# Reshaping a Helical Minibinder Against a SagB/ThcOx Dehydrogenase

The starting design is a 72-residue minibinder that lays one helix across a SagB/ThcOx family dehydrogenase from the Asgard group, with a second helix supporting one edge of the interface. All structures and binding effects described here are computed, not measured.

Target sequence: METKWRELPKPSFSGNMSIEEVLASRRTIRNFAEGHIELKTVSQLLWALQGITQKRNAEREEDSFRTAPSAGRSYPLVVYLLYGDLWIYQPEEHALTLHKREDLRKTLAEAVLTRMNREAIEVAPLTVVVASDNKSIVELTPRVEDALCFTYLEAGHATQNLILQARALGLGACTITSYKTAKAQRLLALPLHHRPIYLIPVGISNNQTSASNEL

Starting binder sequence: SKKSKEKEREKLEDEMDEAKMDFDLELEFLKHHIKKGTKNIEYLEELLERLKRKMAMIIEIMKKLLEQIEKD

Here is the predicted structure of the unmutated complex.
């Protein structure tokens, strides 16, 4: 009865805006209208973030390729999303699996340090949480600090894809790194080996005065 | 004051959460290289020493939390 797995609509591989138009018009948006984002739109955003562009070829022993680059094709990122309940994105299946049945927006906002970012998290109909998996990052390089560096760079690449896709869909987004990372991990009931990196609320802009050149 | 003690306890709990997350990362590195059969003993000793330092941090935070409880 209660859904623990949701297949996502197939993503579109074409859009209405050129890459130049998206880059030129992208702005950080922190003030969101009340509303709902359709599952088709969520699907497109997640695809841009970590989606498959070429399926695994078992005959050639090739791993799947994704929309964002990854060092050694390790793909250490784990993508959670607050979309009603808390879900995990499964790139290979293009689907969501349930992590926790609860609207955790107000709870997550407790870890966020600034008022505007707290309000963005509380109101946004979708918040994407980009995390890393400690069990995956160990394969990148022997030095812990370098492995973390490569992981954070990869998170940046994937997150920028999401932001650009949001703009192309007429949505606003912002990236939040000013938060208590370990507290957020606990509040979302993430496994200890999943380390949050970015919080990314997404929604429809509520007013023009909140638009800025901030990252 | 109650507010000052509550703020200090919250700070210590935040530090504990961070230390646990960091400890897990160091543990996963050590486990990975043991499973992989890494033969560089100096490197394995470095990973173990890093893990020991993270455990020491956790223990120190725990002592401070216990100390705060005893004052209450």
């Amino acid at each position: 009865m209660e859904t623990k797995w949701r297949e996502l609509p197939k993503p579109s591989f074409s859009g209405n805006m050129s890459i130049e138009e998206v880059l030129a018009s992208r702005r950080t948006i922190r003030n969101f209208a009340e509303g709902h984002i359709e599952l088709k739109t969520v699907s497109q955003l997640l695809w841009a973030l970590q989606g498959i562009t070429q399926k695994r070829n078992a005959e050639r022993e090739e791993d799947s390729f994704r929309t964002a680059p990854s060092a050694g094709r390790s793909y250490p990122l784990v993508v959670y999303l607050l979309y009603g309940d808390l879900w995990i994105y499964q790139p290979e299946e293009h689907a969501l699996t349930l992590h926790k049945r609860e609207d955790l927006r107000k709870t997550l906002a407790e870890a966020v340090l600034t008022r505007m970012n707290r309000e963005a998290i509380e109101v946004a109909p979708l918040t994407v949480v980009v995390a890393s998996d400690n069990k995956s990052i160990v394969e990148l390089t022997p030095r812990v600090e370098d492995a973390l560096c490569f992981t954070y760079l990869e998170a940046g690449h994937a997150t920028q894809n999401l932001i650009l896709q949001a703009r192309a869909l007429g949505l606003g987004a912002c990236t939040i790194t000013s938060y208590k990372t370990a507290k957020a991990q606990r509040l979302l009931a993430l496994p200890l080996h999943h380390r949050p990196i970015y919080l990314i609320p997404v929604g429809i802009s509520n007013n023009q005065t909140s638009a800025s050149n901030e990252l | 004051s109650k507010k000052s003690k509550e703020k200090e306890r919250e700070k210590l709990e935040d530090e504990m959460d961070e230390a646990k997350m960091d400890f897990d990362l160091e543990l996963e590195f050590l486990k990975h290289h043991i499973k992989k059969g890494t033969k560089n003993i100096e490197y394995l000793e470095e990973l173990l020493e890093r893990l020991k330092r993270k455990m020491a941090m956790i223990i120190e935070i725990m002592k401070k939390l216990l100390e705060q409880i005893e004052k209450d």

Residues discussed below belong to the binder if numbered up to 72, and otherwise to the target. At the center of the first helix, Leu25 and Phe29 cover a hydrophobic target surface that includes Ile137, Val138, Val144, Ala147 and Leu148. Nearby, Met21 lies among acidic binder residues, several of which pair with the target's Lys180, Arg186 and Arg195. From the second helix, Tyr43 meets Pro142 and Arg50 pairs with Glu145.

Each mutant is compared with the template, the best design so far, which is initially the starting design.

## Met21→Asn

Binder Met21 rests against the target's Ala182, Gln185 and Arg195. When asparagine is introduced here, predicted binding declines sharply. Asn21 gives up these partners for Leu192, and neighboring Asp24 loses its hydrogen bond to Asn134. The shorter side chain probably cannot fill the space that methionine occupies.

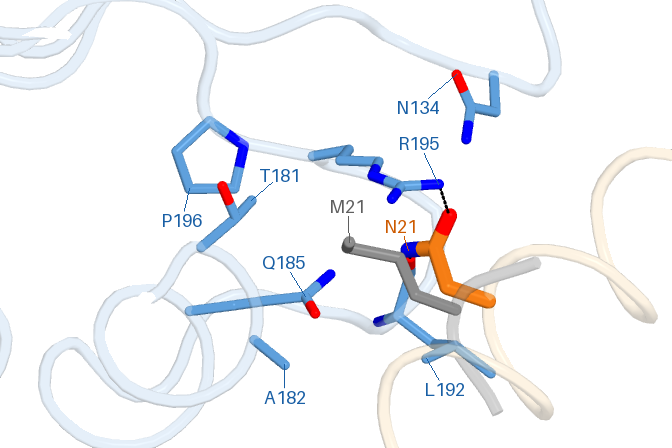
Met21→Asn near target Ala182, Gln185, Leu192 and Arg195, with the old side chain gray, the new one orange and target residues blue. In every panel, a dashed line is a polar contact in that particular model; some don't hold up in repeat predictions, and the text doesn't count them.

## Glu28→Asp

Glu28 lies against the target's Asn134 and Lys135. As far as predicted binding goes, shortening it to aspartate is detrimental. Asp28 only grazes Asn134 and Val138, and Asp24 again loses its hydrogen bond. Since the charge is unchanged, the likely cause is lost reach.

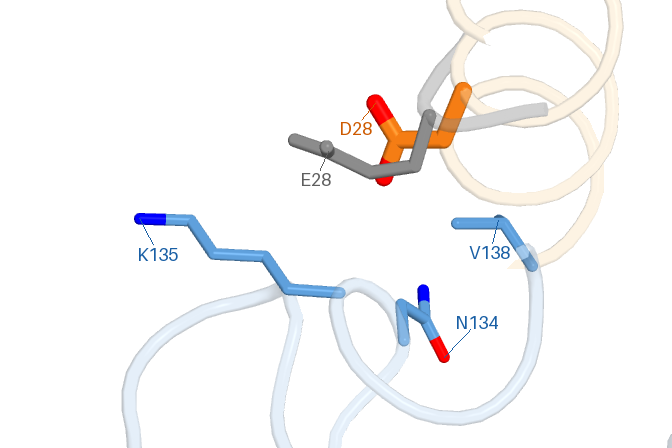
Glu28→Asp with target Asn134, Lys135 and Val138.

## Glu26→Tyr

Glu26 touches the target's Val144. Substituting tyrosine improves predicted affinity, and this mutant becomes the template. Tyr26 touches the same valine, but an aromatic ring is plausibly a better neighbor for a nonpolar side chain than a carboxylate is. Shifts elsewhere may contribute: Phe29 gains contact with Ile137, Glu10 reaches Lys183, and Asp14 trades Lys180 for Arg186.

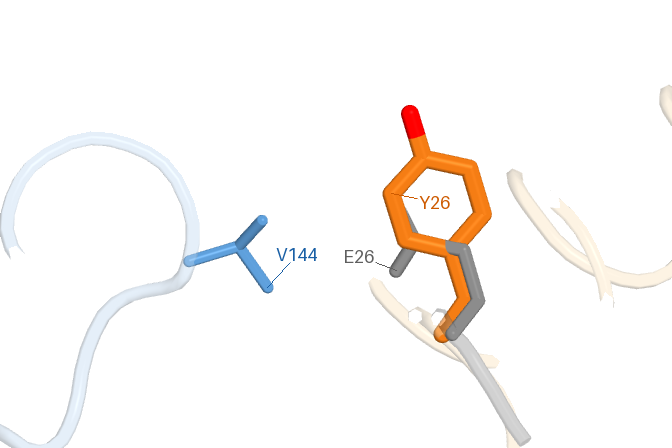
Glu26→Tyr with target Val144.

## Met21→Asn, revisited

In the new template, Met21 still meets the target's Ala182, Gln185 and Arg195. With asparagine introduced into this background, modelled binding declines. Asn21 now hydrogen-bonds to Gln185 and touches Arg195, but leaves Ala182. The polar bond apparently does not repay the loss of a longer side chain.

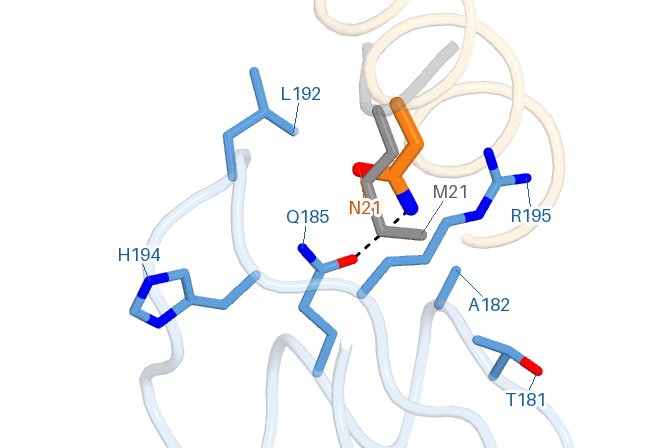
Met21→Asn with target Ala182, Gln185 and Arg195.

## Tyr43→Val

In the template, Tyr43 leans on the target's Arg143 and hydrogen-bonds to the backbone of Val144. For computed binding, a valine here is detrimental. Val43 scarcely reaches Arg143 and has no hydroxyl to offer the backbone. Bridging from the second helix to the target seems to take a long side chain.

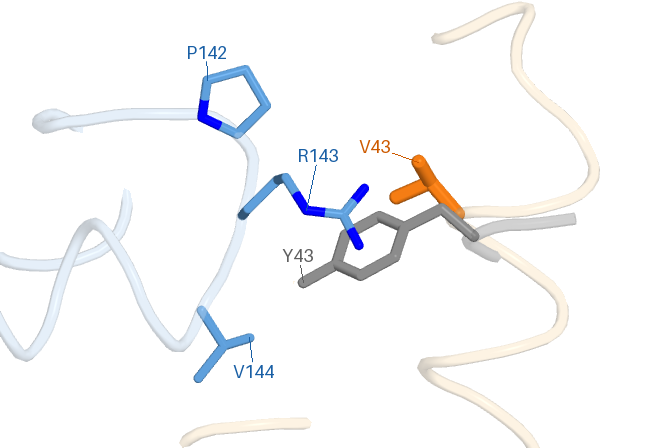
Tyr43→Val with target Pro142, Arg143 and Val144.

## Leu47→Met

Leu47, on the second helix, makes only glancing contact with the target's Val144. Replacing it with methionine weakens predicted affinity. Met47 is just as marginal, so direct contacts do not explain the result. Phe29 loses touch with Arg143, which may reflect a small change in how the helices sit.

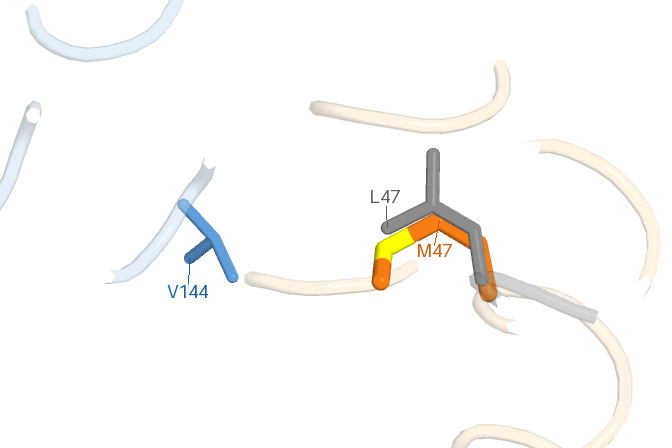
Leu47→Met with target Val144.

## Asp22→Thr

Asp22 forms a salt bridge with the target's Arg195. When threonine takes its place, predicted binding holds steady, and the template is retained. Thr22 has no lasting contact with the target. The bridge may be worth little because, at a protein surface, water competes effectively for both charges.

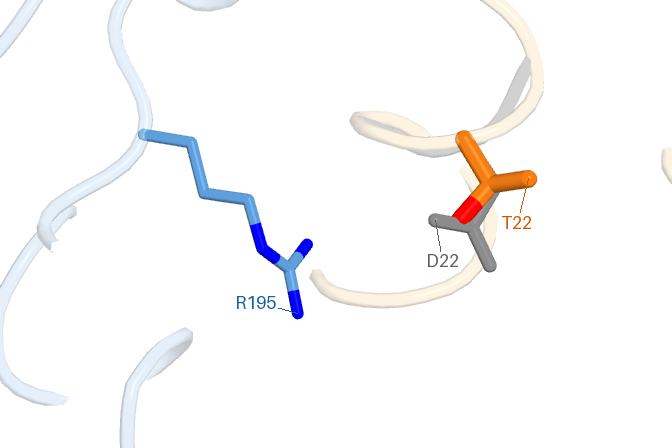
Asp22→Thr with target Arg195.

## Met21→Phe

This substitution puts a ring where Met21 meets the target's Ala182, Gln185 and Arg195. Its effect on modelled binding is detrimental. Phe21 keeps Arg195 but leaves the other partners for Asn134 and Leu192. Hydrophobic bulk alone appears insufficient, and the site may need a flexible, unbranched reach.

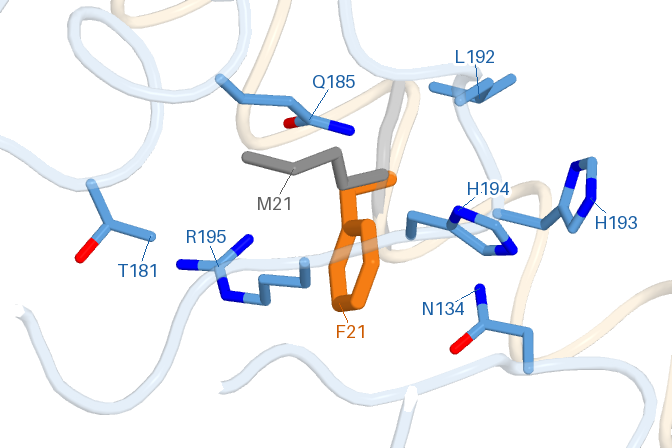
Met21→Phe with target Asn134, Gln185, Leu192 and Arg195.

## Met55→Ser

Met55, on the second helix, has no persistent contact with the target. Changing it to serine leaves predicted affinity about as it is, so methionine stays. Ser55 likewise makes no lasting contact, consistent with a position outside the interface.

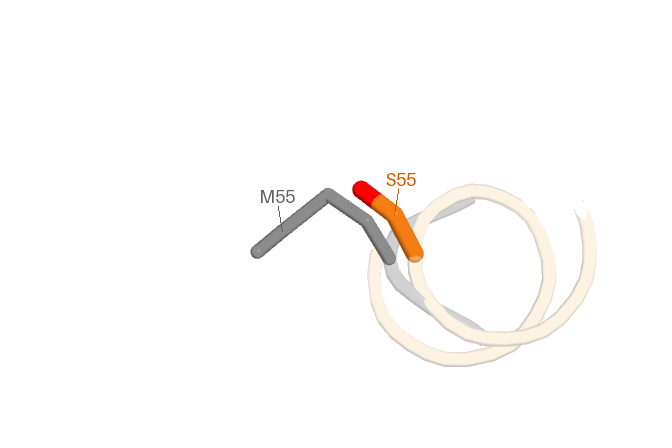
Met55→Ser, with no target residue close enough to be drawn.

## Glu28→Phe

Here phenylalanine replaces the glutamate that lies against the target's Asn134 and Lys135. Once it enters the template, computed binding declines. Phe28 keeps both partners and adds His193, so a wider contact is not necessarily a better one. Taken with the aspartate mutant, this suggests that the polar patch prefers a side chain that is both long and polar, perhaps specifically acidic beside the lysine.

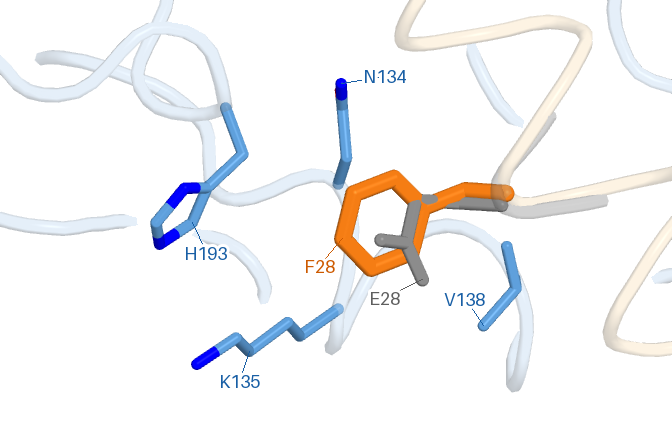
Glu28→Phe with target Asn134, Lys135, Val138 and His193.

## His32→Arg

His32 rests on the target's Val138 and hydrogen-bonds to its backbone. As far as predicted binding goes, arginine is neutral, and the template is unchanged. Arg32 still touches Val138 but exchanges the hydrogen bond for a salt bridge with Glu139. The two polar interactions seem to be of similar value.

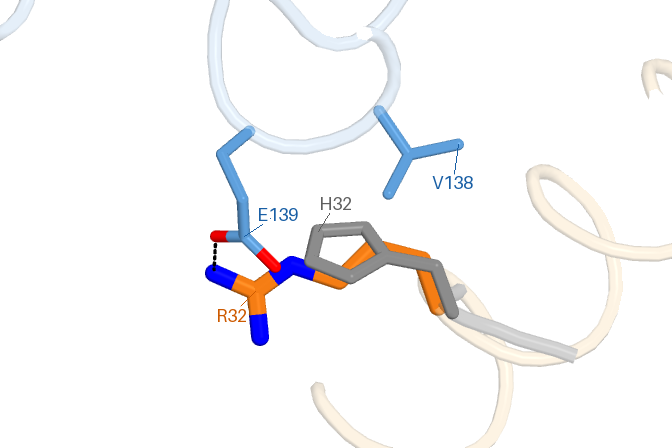
His32→Arg with target Val138 and Glu139.

## Met21→Gln

Glutamine is next to replace Met21 against the target's Ala182, Gln185 and Arg195. The substitution leaves predicted affinity essentially as it is and is not carried forward. Gln21 keeps contact with Ala182 and Arg195, and hydrogen-bonds to Thr181 and Gln185; a backbone hydrogen bond also links it to Arg195. Glutamine resembles methionine in length and flexibility, unlike asparagine or phenylalanine, so shape probably matters more here than polarity.

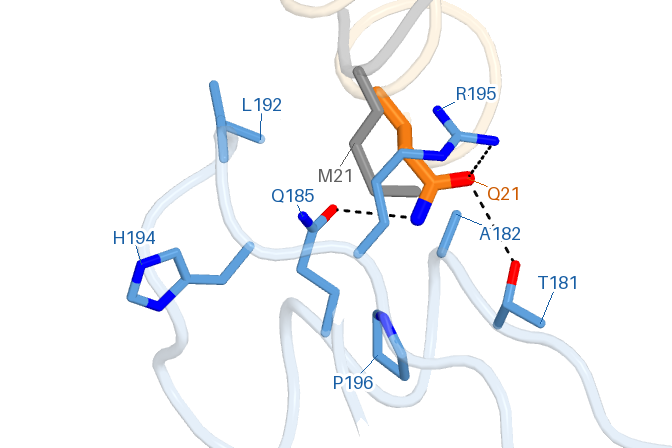
Met21→Gln with target Thr181, Ala182, Gln185 and Arg195.

## Phe29→Tyr

Phe29 nestles among the target's Ile137, Val138, Arg143, Val144 and Ala147. When tyrosine is introduced, modelled binding holds steady, and phenylalanine is kept. Tyr29 loses Ile137 but gains Pro142 and a hydrogen bond to the backbone of Thr141. That bond may just offset the cost of placing a hydroxyl in largely nonpolar surroundings.

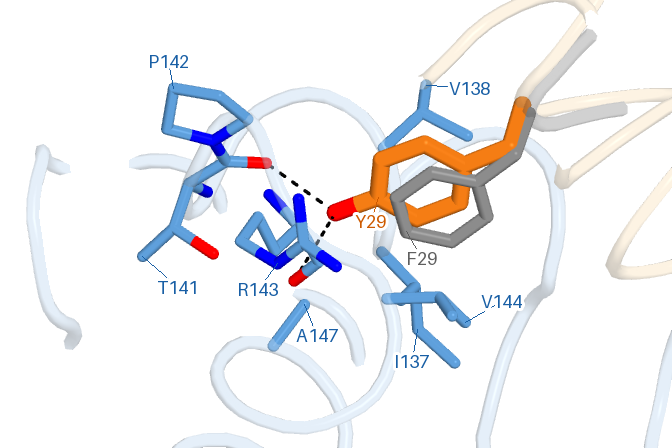
Phe29→Tyr with target Ile137, Val138, Thr141, Pro142, Arg143, Val144 and Ala147.

## Glu13→Gln

Glu13 only brushes the target's Arg186. For predicted binding, conversion to glutamine is beneficial, and this mutant becomes the template. Gln13 is equally peripheral and no other contact changes, so the contacts do not explain the gain. One possibility is that removing a charge eases repulsion from binder Glu10, Asp14 and Asp17, steadying the helix.

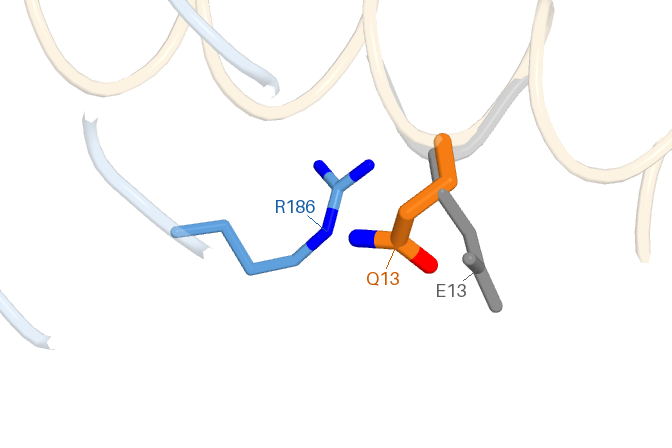
Glu13→Gln with target Arg186.

## Glu10→Tyr

Glu10 lies against the target's Lys183 and forms a salt bridge with it. A tyrosine at this position weakens computed affinity. Tyr10 finds no stable partner, and Leu25 loses contact with Ile137. The charge pair probably helps anchor this end of the helix.

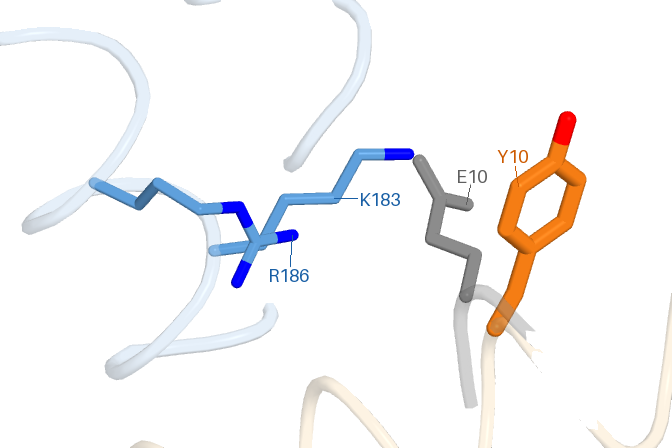
Glu10→Tyr with target Lys183 and Arg186.

## Met21→Asn, once again

The template now carries both Tyr26 and Gln13, and Met21 still touches the target's Ala182, Gln185 and Arg195. When asparagine is introduced, predicted binding declines. Asn21 is left with only a hydrogen bond to Gln185, and Glu18 loses a salt bridge with Arg195. A penalty in three backgrounds supports the inference that asparagine is too short.

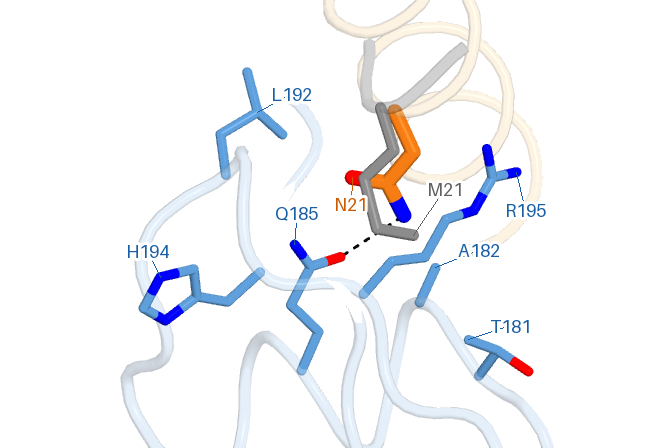
Met21→Asn with target Ala182, Gln185 and Arg195.

## Asp17→Tyr

Asp17 forms a salt bridge with the target's Arg186. As far as modelled binding goes, tyrosine is detrimental. Tyr17 lies against the arginine without the charge pairing, and Leu25 again slips from Ile137. This basic stretch of the target appears to prefer a carboxylate to a ring.

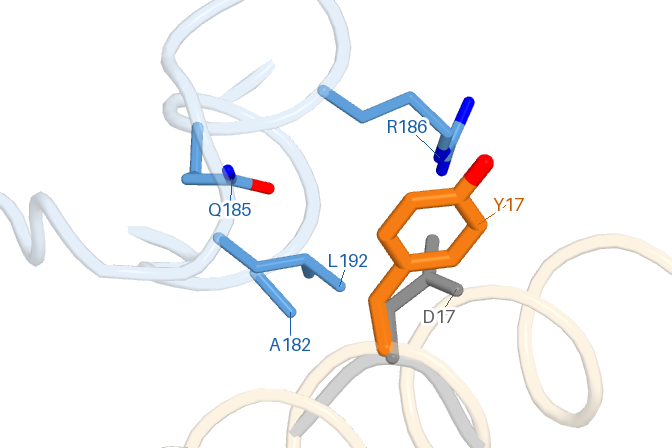
Asp17→Tyr with target Ala182, Gln185, Arg186 and Leu192.

## Asp24→Tyr

Asp24 hydrogen-bonds to the target's Asn134 and touches Leu192 and His193. Substituting tyrosine weakens predicted affinity. Tyr24 retains only Leu192, and Glu28 also loses contact with Asn134. The ring is probably too large to preserve the polar arrangement around that asparagine.

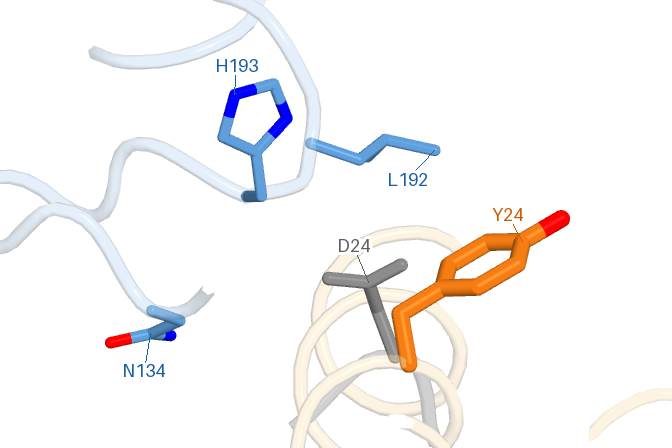
Asp24→Tyr with target Asn134, Leu192 and His193.

## The final design

The best design carries Glu26→Tyr and Glu13→Gln. It is predicted to bind far better than the starting design, and its interface is modelled with confidence.

Final binder sequence: SKKSKEKEREKLQDEMDEAKMDFDLYLEFLKHHIKKGTKNIEYLEELLERLKRKMAMIIEIMKKLLEQIEKD

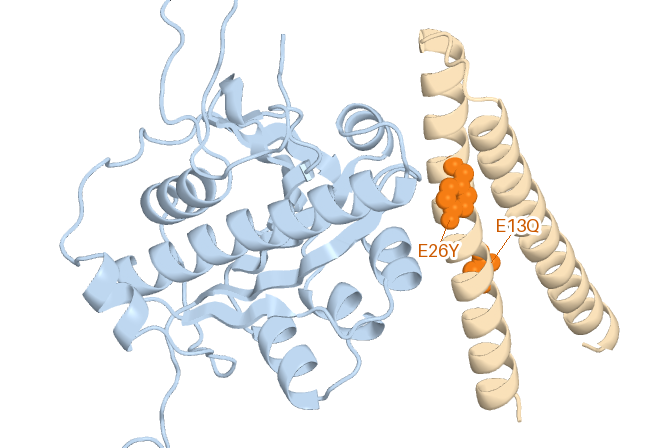
The final complex, with the target pale blue, the binder pale orange and the side chains that differ from the start as orange spheres.

## What this target wants from a binder

The predictions favor a helix with a hydrophobic center and polar flanks. Leu25, which is never varied, and Phe29 cover the target's nonpolar surface around Ile137 and Val144. Either phenylalanine or tyrosine serves at position 29, and tyrosine is preferred to glutamate at position 26. Position 21 calls for a long, flexible side chain, methionine or glutamine, to reach Ala182, Gln185 and Arg195.

On the flanks, the models favor Glu10 opposite the target's Lys183, Asp17 opposite Arg186, Asp24 beside Asn134, and Glu28 along Asn134 and Lys135. Not every charge is needed: position 13 does better as neutral glutamine, and Asp22 can give up its salt bridge. Position 32 accepts histidine or arginine. On the second helix, Tyr43 and Leu47 are best kept, while position 55 tolerates serine.

The changes to avoid are shortening the side chains at positions 21, 28 and 43, and placing aromatic rings at 10, 17, 21, 24 or 28. In these predictions, a new contact counts for less than a side chain whose length and chemistry match its site.